Sequence changes in a minibinder against a YdhG-like domain-containing protein

The target is a YdhG-like domain-containing protein: MPTSRNNANKNAGSEPKLLSGGNPQIPKGEGDGPVQAYIAAMPEWKRSLGERLDSLIVRTVPDVHKAVKWNQPFYGHDGEGWFLSFRCYTKYVQVQFFRGTSLDPVPPKASKHAEVRYVDICEDDDLDEGRLRSWIEQASNLPGEKM

The starting binder is: QNSLPSEYGNFAMGIFDDGTYVLLQWDDEKQKYRIKARTKSFEKIEKLFGVAKDLTEEEIKKYLQ

Computed backbone of the complex, before any changes:
Amino acid sequence: MPTSRNNANKNAGSEPKLLSGGNPQIPKGEGDGPVQAYIAAMPEWKRSLGERLDSLIVRTVPDVHKAVKWNQPFYGHDGEGWFLSFRCYTKYVQVQFFRGTSLDPVPPKASKHAEVRYVDICEDDDLDEGRLRSWIEQASNLPGEKM
Amino acid sequence: QNSLPSEYGNFAMGIFDDGTYVLLQWDDEKQKYRIKARTKSFEKIEKLFGVAKDLTEEEIKKYLQ
Repeated sequence: MPTSRNNANKNAGSEPKLLSGGNPQIPKGEGDGPVQAYIAAMPEWKRSLGERLDSLIVRTVPDVHKAVKWNQPFYGHDGEGWFLSFRCYTKYVQVQFFRGTSLDPVPPKASKHAEVRYVDICEDDDLDEGRLRSWIEQASNLPGEKM
Repeated sequence: QNSLPSEYGNFAMGIFDDGTYVLLQWDDEKQKYRIKARTKSFEKIEKLFGVAKDLTEEEIKKYLQ
């Protein structure tokens, strides 16, 4: 019997339609422009959260370097790698700290990636901006993830 | 080394016109999605999408079996 893979390939005169609530699809690019395009495309309640995250990062690390890579905003230092990214999931926005295991306190959600920790922010969460600012400041002073 | 961004949650869900749901993984070098799994069940693809970044490729293959 032919597999579903074969049918999908034959039907790929059509690409699959991305489901609503998914992660914004912004072409990769350096600088604030692509990141603002990503944030503007964030659905529903997530867009205001993206604006708050971006603002908090900029206020904490005024010389931060930004890019969109891997369909996600990335924040780091020019030539020194990345310390934070975030992306949309259906029910939450996930903030990724690349050296999360070196932060105090250690962010709550573990990853298969040894040093990475996540913070999942849901619609109804009260955002602890003080805690986030502290994490951002610490992360910005650690060796970044090279990509 | 665990530095590849693809393991940090670059998955998405999609649907073909025939109602087949797919798990997609972004390939940043080629700037396109690759299909990693498919099913007719929204419940199954949604569960898989929620955990995919924590699964190996072999585990993803077996998740819907």

Every structure and effect described here is predicted, and none comes from a measurement.

Within the starting binder, our first template, the P5M/D18Q change greatly decreases predicted affinity. Both positions are in loops: binder P5 rests against target W70 and M147, while binder D18 only grazes target N11. The mutant has no reliable bound pose, so neither replacement can be singled out.

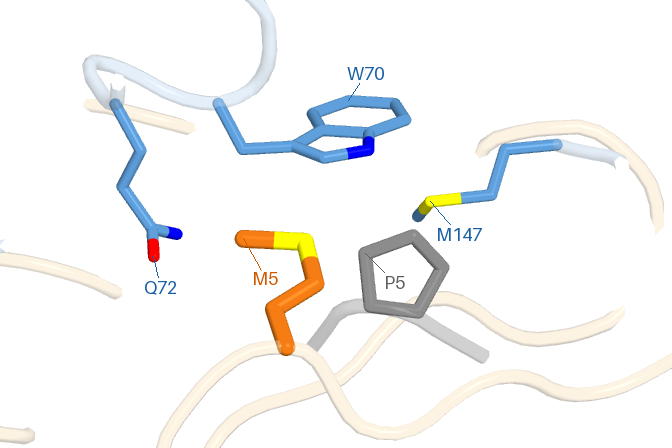
P5M near target W70, Q72 and M147, with the old side chain in gray, the new one in orange and target residues in blue. Each close-up shows one of several predicted models, with close polar atoms joined by dashes; the text follows the consensus of the predictions, so the two can differ.

Introducing D17N/D54W into the template sharply lowers its predicted affinity. Binder D17, in a loop, has no lasting partner, and D54, on the helix, just reaches target S111 and K112. The mutant cannot be placed with confidence, and these sparse contacts do not explain why.

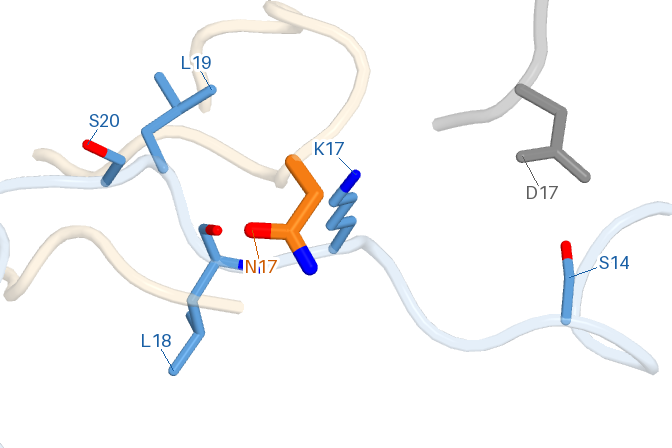
D17N overlaid on the template's pose, beside target S14, K17, L18, L19 and S20.

The N2D/L24E mutant is predicted to bind far less tightly than the template. Binder N2 makes no consistent contact, but L24, on the second strand, lies against target P16. No convincing complex emerges. A charge beside that nonpolar proline ring is a plausible cause, although N2D may contribute.

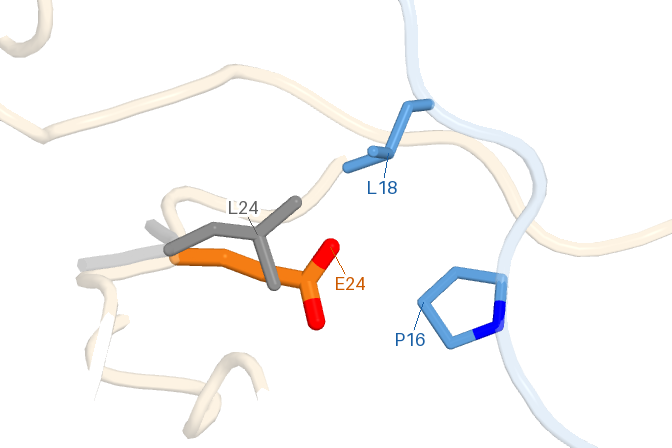
L24E beside target P16 and L18.

With F16N/Y21W, the computed affinity falls steeply. In the template, F16 on the first strand covers target E15 and P16, and Y21 on the second meets target L19. One replacement removes an aromatic ring and the other enlarges one. Either could spoil the fit, but the mutant's pose is too uncertain to tell.

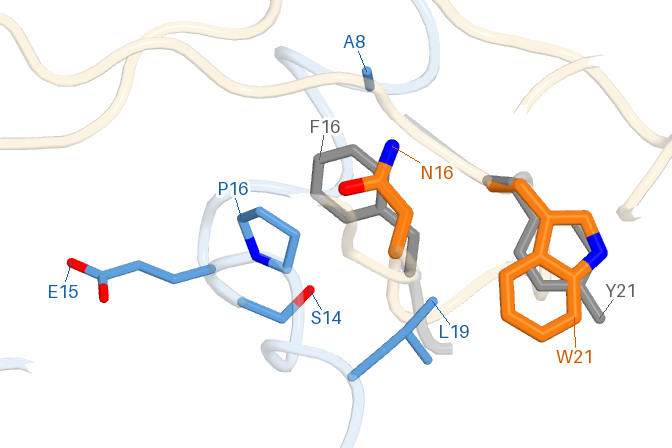
F16N/Y21W overlaid on the template's pose, near target E15, P16 and L19.

The S6E/F49L mutant is expected to bind about as tightly as the template. Binder loop position 6 trades packing against target W70 for a backbone hydrogen bond to it. On the helix, leucine still touches target Y89, suggesting that position 49 can do without a ring. Contacts gained and lost elsewhere may balance out, and the template stays unchanged.

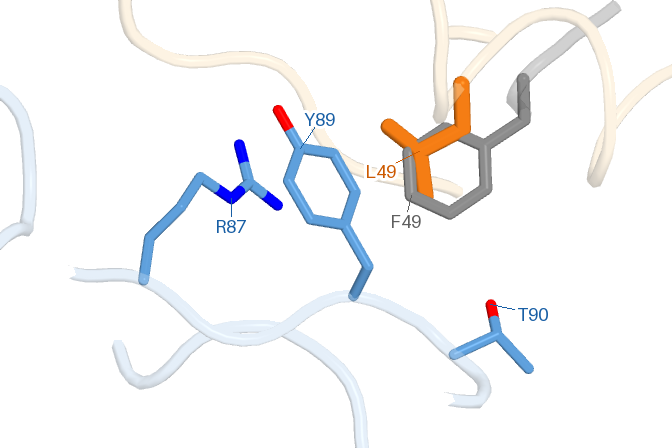
F49L beside target R87, Y89 and T90.

D28L/F49L weakens predicted binding. Binder D28, in a loop, sits against target W70 and hydrogen-bonds to it, which a leucine side chain cannot do. Since F49L is tolerated alongside S6E, suspicion falls on D28L, though there is no dependable pose to confirm this.

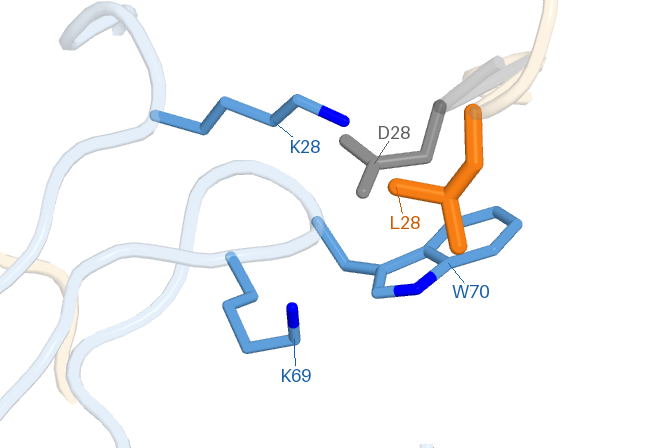
D28L overlaid on the template's pose, near target K28, K69 and W70.

Within the binder, the P5V/D28W change greatly decreases modelled affinity. Both original loop residues touch target W70, and binder P5 also reaches target M147. The mutant's placement is unresolved. Disturbing two neighbors of the same tryptophan may be too much, especially when a small polar residue becomes a bulky one.

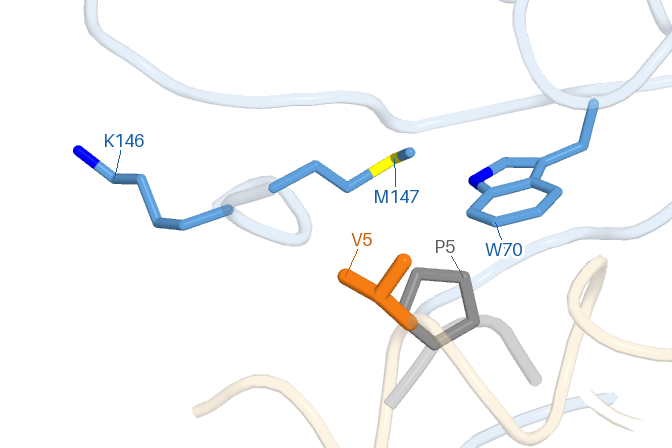
P5V near target W70, K146 and M147.

Introducing G50Y/D54E greatly increases predicted affinity. On the binder's helix, G50 has no regular partner, whereas Y50 lies against target Y89 and Y92 and hydrogen-bonds to T90. Binder E54, one methylene longer than aspartate, turns a glancing contact into hydrogen bonds with target S111, Y118 and the K112 backbone. Both replacements appear to bridge gaps, and their shares cannot be separated. This mutant becomes the template.

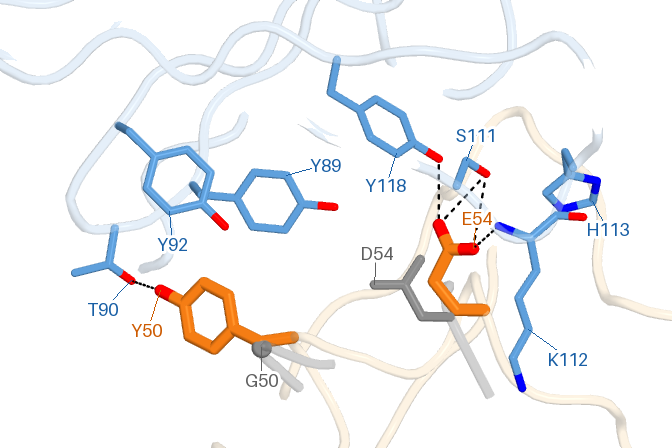
G50Y/D54E among target Y89, T90, Y92, S111, K112 and Y118.

The P5G/K53P mutant is predicted to bind far less tightly than the new template. Binder P5 has no stable contact by this point, but K53 hydrogen-bonds to target Y89 and Q94, bonds through its backbone to H113 and leans on Y118. Proline keeps only faint contacts and may distort the helix, making it likelier to be responsible than the glycine.

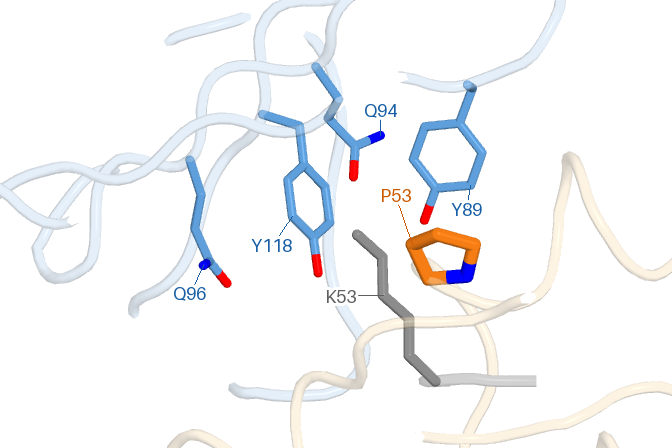
K53P beside target Y89, Q94, Q96 and Y118.

With G9W/N10W, the computed affinity falls. Both loop tryptophans find partners: binder W9 meets target W70, F74, F98 and M147, and binder W10 meets target N23, N71 and R87. However, the backbone hydrogen bonds from binder G9 to target R87 and from binder E7 to target Q96 disappear. The added bulk seems to displace the loop, at a cost the new packing does not repay.

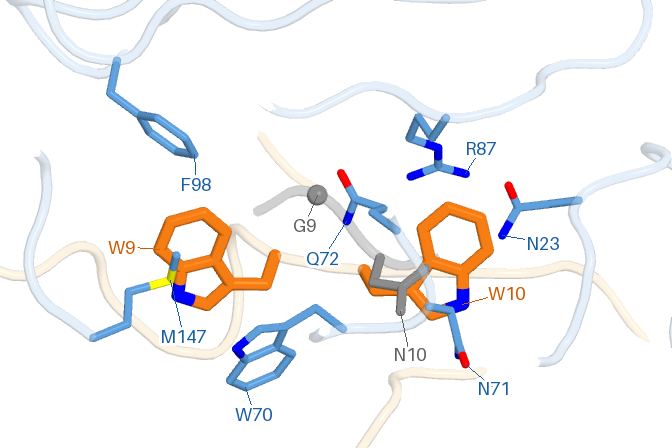
G9W/N10W among target N23, W70, N71, R87, F98 and M147.

The L4Q/E54R mutant is expected to bind much less tightly than the template. Binder L4, in a loop, rests on target K112 and H113, close to where E54 hydrogen-bonds. No trustworthy pose results. Glutamine makes position 4 more polar, while arginine replaces a hydrogen-bond acceptor with a positive charge near target K112, and either could hurt.

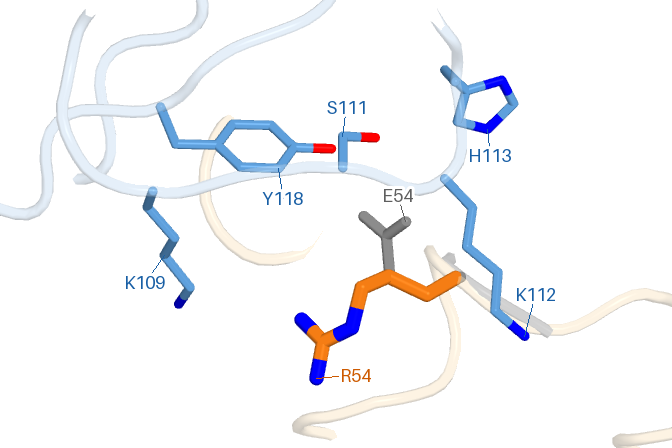
E54R overlaid on the template's pose, near target K109, S111, K112 and Y118.

Y8L/E54D weakens modelled binding. In the template, loop residue Y8 nestles among target W70, F74, F98 and M147 and hydrogen-bonds to E145, whereas leucine touches only target H113. Binder D54 has a backbone hydrogen bond with target K112 but lacks glutamate's bonds to S111 and Y118. Both side chains may simply be too short.

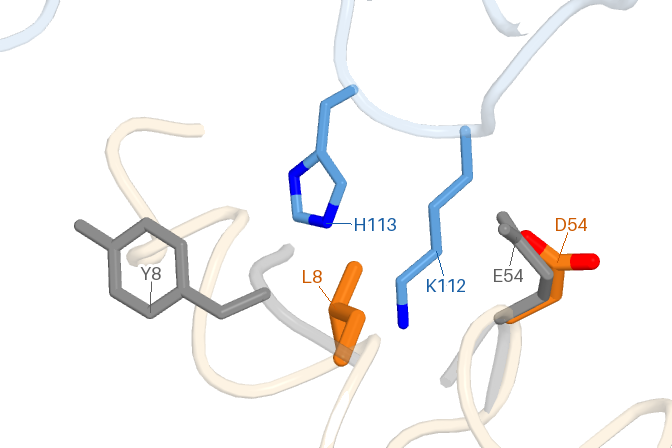
Y8L/E54D near target K112 and H113, with the template overlaid on the mutant's pose.

Within the binder, the Q31Y/E54Y change sharply decreases predicted affinity. Binder Q31, on the third strand, hydrogen-bonds to the backbone of target K28, and binder E54 engages target S111, K112 and Y118. Rigid rings may be unable to reproduce these polar contacts, though the mutant's binding geometry is uncertain.

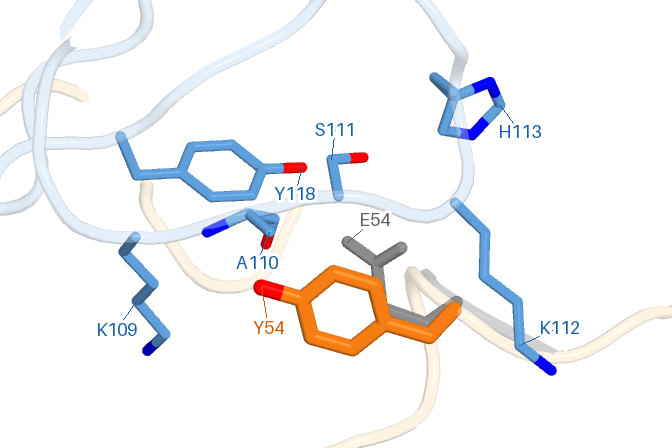
E54Y overlaid on the template's pose, near target S111, K112, H113 and Y118.

Introducing P5G/E7R increases predicted affinity. Binder E7 sits in a loop near target E145, a like charge. Arginine forms a salt bridge there and adds a hydrogen bond to the backbone of target A114, although it comes close to the positive target R99. Binder G5 only brushes target W70, so the charge reversal is the likelier explanation, but it is not tested alone. Both replacements join the template.

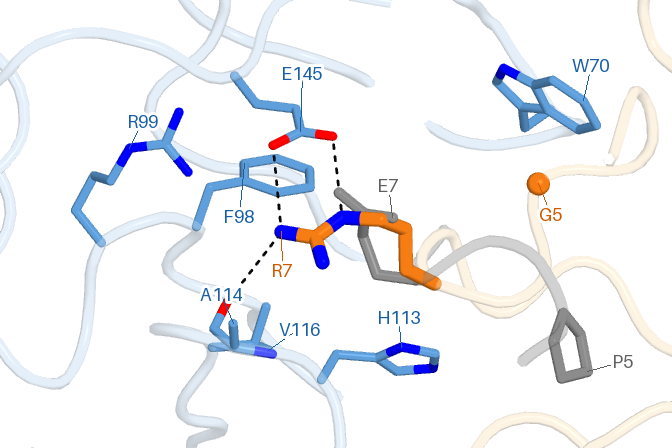
P5G/E7R near target W70, R99, H113, A114 and E145.

The R7K/N10W mutant is predicted to bind less tightly than this template. Lysine keeps the salt bridge to target E145 but loses the bond to A114. Binder position 10 leaves target W70 for N23, N71, R87 and Y89, and binder F11 loses its backbone bond to target R87. Both mutants containing N10W thus lose a bond to R87, hinting that bulk here disturbs the backbone.

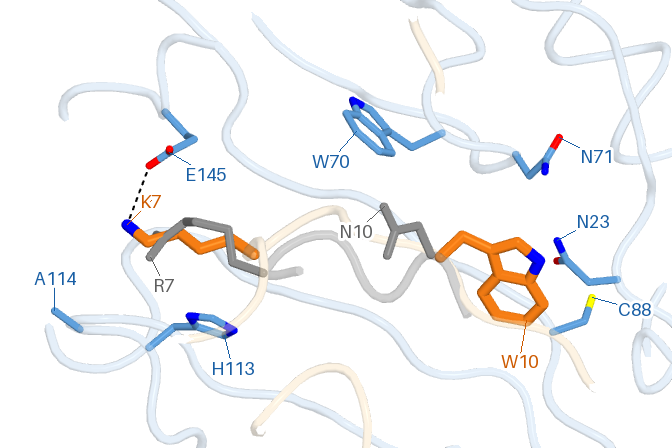
R7K/N10W near target N23, W70, N71, H113, A114 and E145.

With R7Y/I15Q, the computed affinity falls. Binder Q15, on the first strand, retains the backbone pairing with target K17 and the contact with L19. Binder Y7 hydrogen-bonds to target E145 but gives up the salt bridge and the bonds to Q96 and A114. The visible losses point to position 7, though a polar residue against target L19 could also cost something.

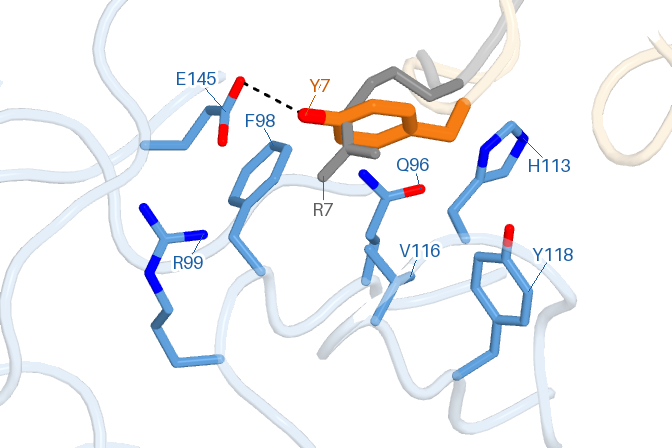
R7Y among target Q96, F98, H113, V116 and E145.

The Y8S/E54Y mutant is expected to bind far less tightly than the template. Serine is presumably too small to fill the space binder Y8 occupies among target W70, F74, F98 and M147, and tyrosine removes the carboxylate that bonds to target S111 and Y118. The mutant finds no well-defined position on the target.

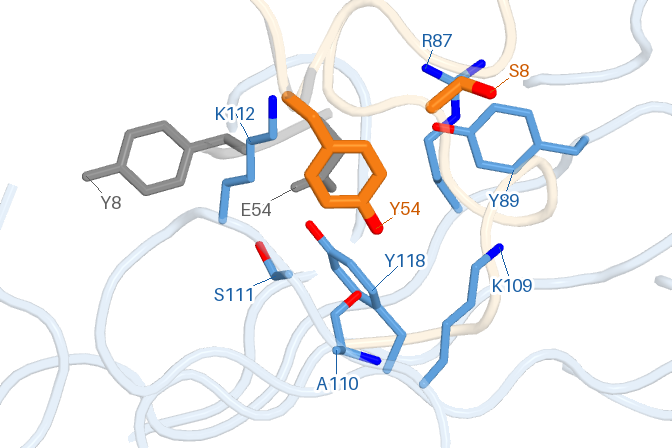
Y8S/E54Y overlaid on the template's pose, near target R87, Y89, S111, K112 and Y118.

Q31N/E54I greatly weakens predicted binding. The shorter binder N31 loses its hold on target K28, and binder I54, whose side chain cannot hydrogen-bond, merely skims target S111, K112 and Y118. Binder Y33 also stops packing against target Q25. The drop probably reflects these lost contacts, in unknown proportions.

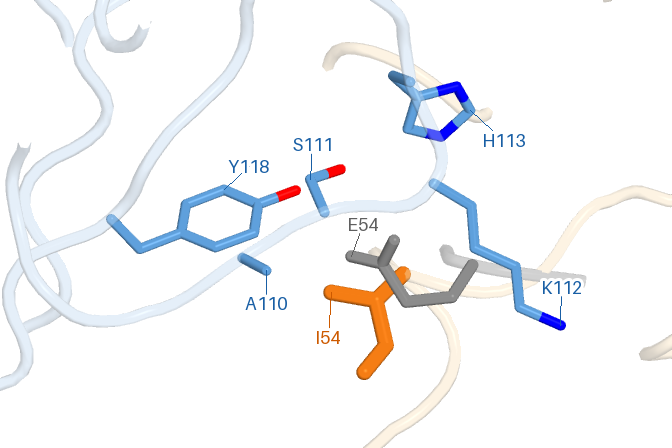
E54I beside target S111, K112 and Y118.

Within the binder, the M13W/D27W change greatly decreases modelled affinity. Binder M13, on the first strand, pairs backbone to backbone with target L19, while D27, on the second, has no persistent contact. Two large rings might disturb the binder's sheet, but without a credible pose the cause remains open.

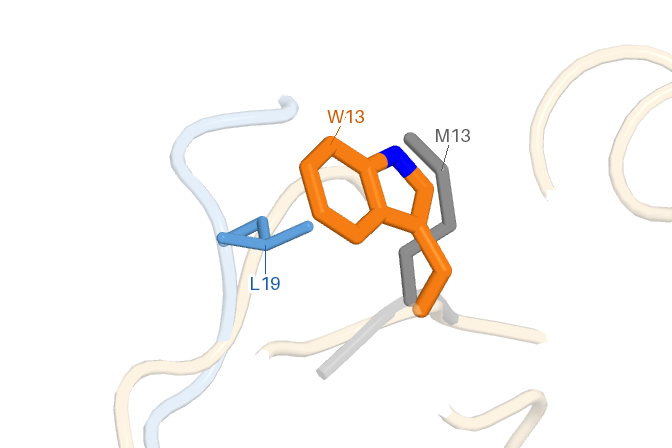
M13W overlaid on the template's pose, beside target L19.

The best design carries P5G/E7R/G50Y/D54E. Its interface is confidently modelled, and it is predicted to bind far more tightly than the starting binder. Its sequence is: QNSLGSRYGNFAMGIFDDGTYVLLQWDDEKQKYRIKARTKSFEKIEKLFYVAKELTEEEIKKYLQ

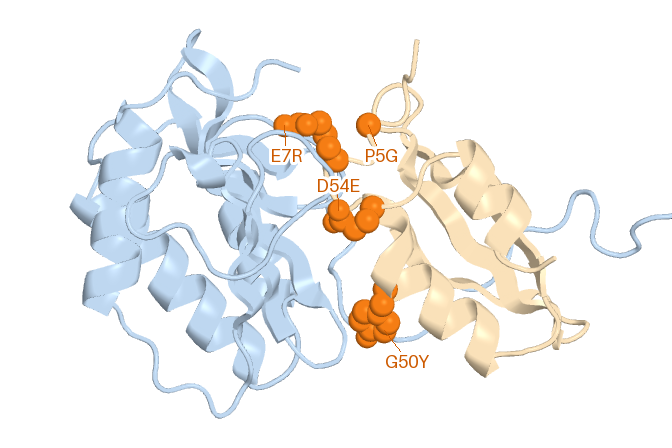
The whole final complex, with the target in pale blue, the binder in pale orange and the side chains that differ from the start as orange spheres.

For this target, the predictions favor a binder helix whose side chains are long enough to reach their partners. That means tyrosine at 50 against target Y89, T90 and Y92, lysine at 53 for target Q94 and Q96, and glutamate at 54 for target S111, K112 and Y118. Every mutant that replaces E54 fares worse, although each carries a second replacement. Binder position 49 appears to accept either phenylalanine or leucine.

In the binder's N-terminal loop, they favor arginine at 7 opposite target E145, tyrosine at 8 among target W70, F74, F98 and M147, and small residues at 9 and 10. Along the sheet, they favor keeping the backbone pairing of binder 13 and 15 with target L19 and K17, nonpolar side chains at 16 and 24 over target P16, and the polar binder residues D28 and Q31 near target W70 and K28.

The predictions argue against proline at binder position 53, a charge at 24, shorter side chains at 8, 31 or 54, and tryptophans that gain packing at the expense of backbone hydrogen bonds. Because all replacements come in pairs, each of these single-position preferences is an inference.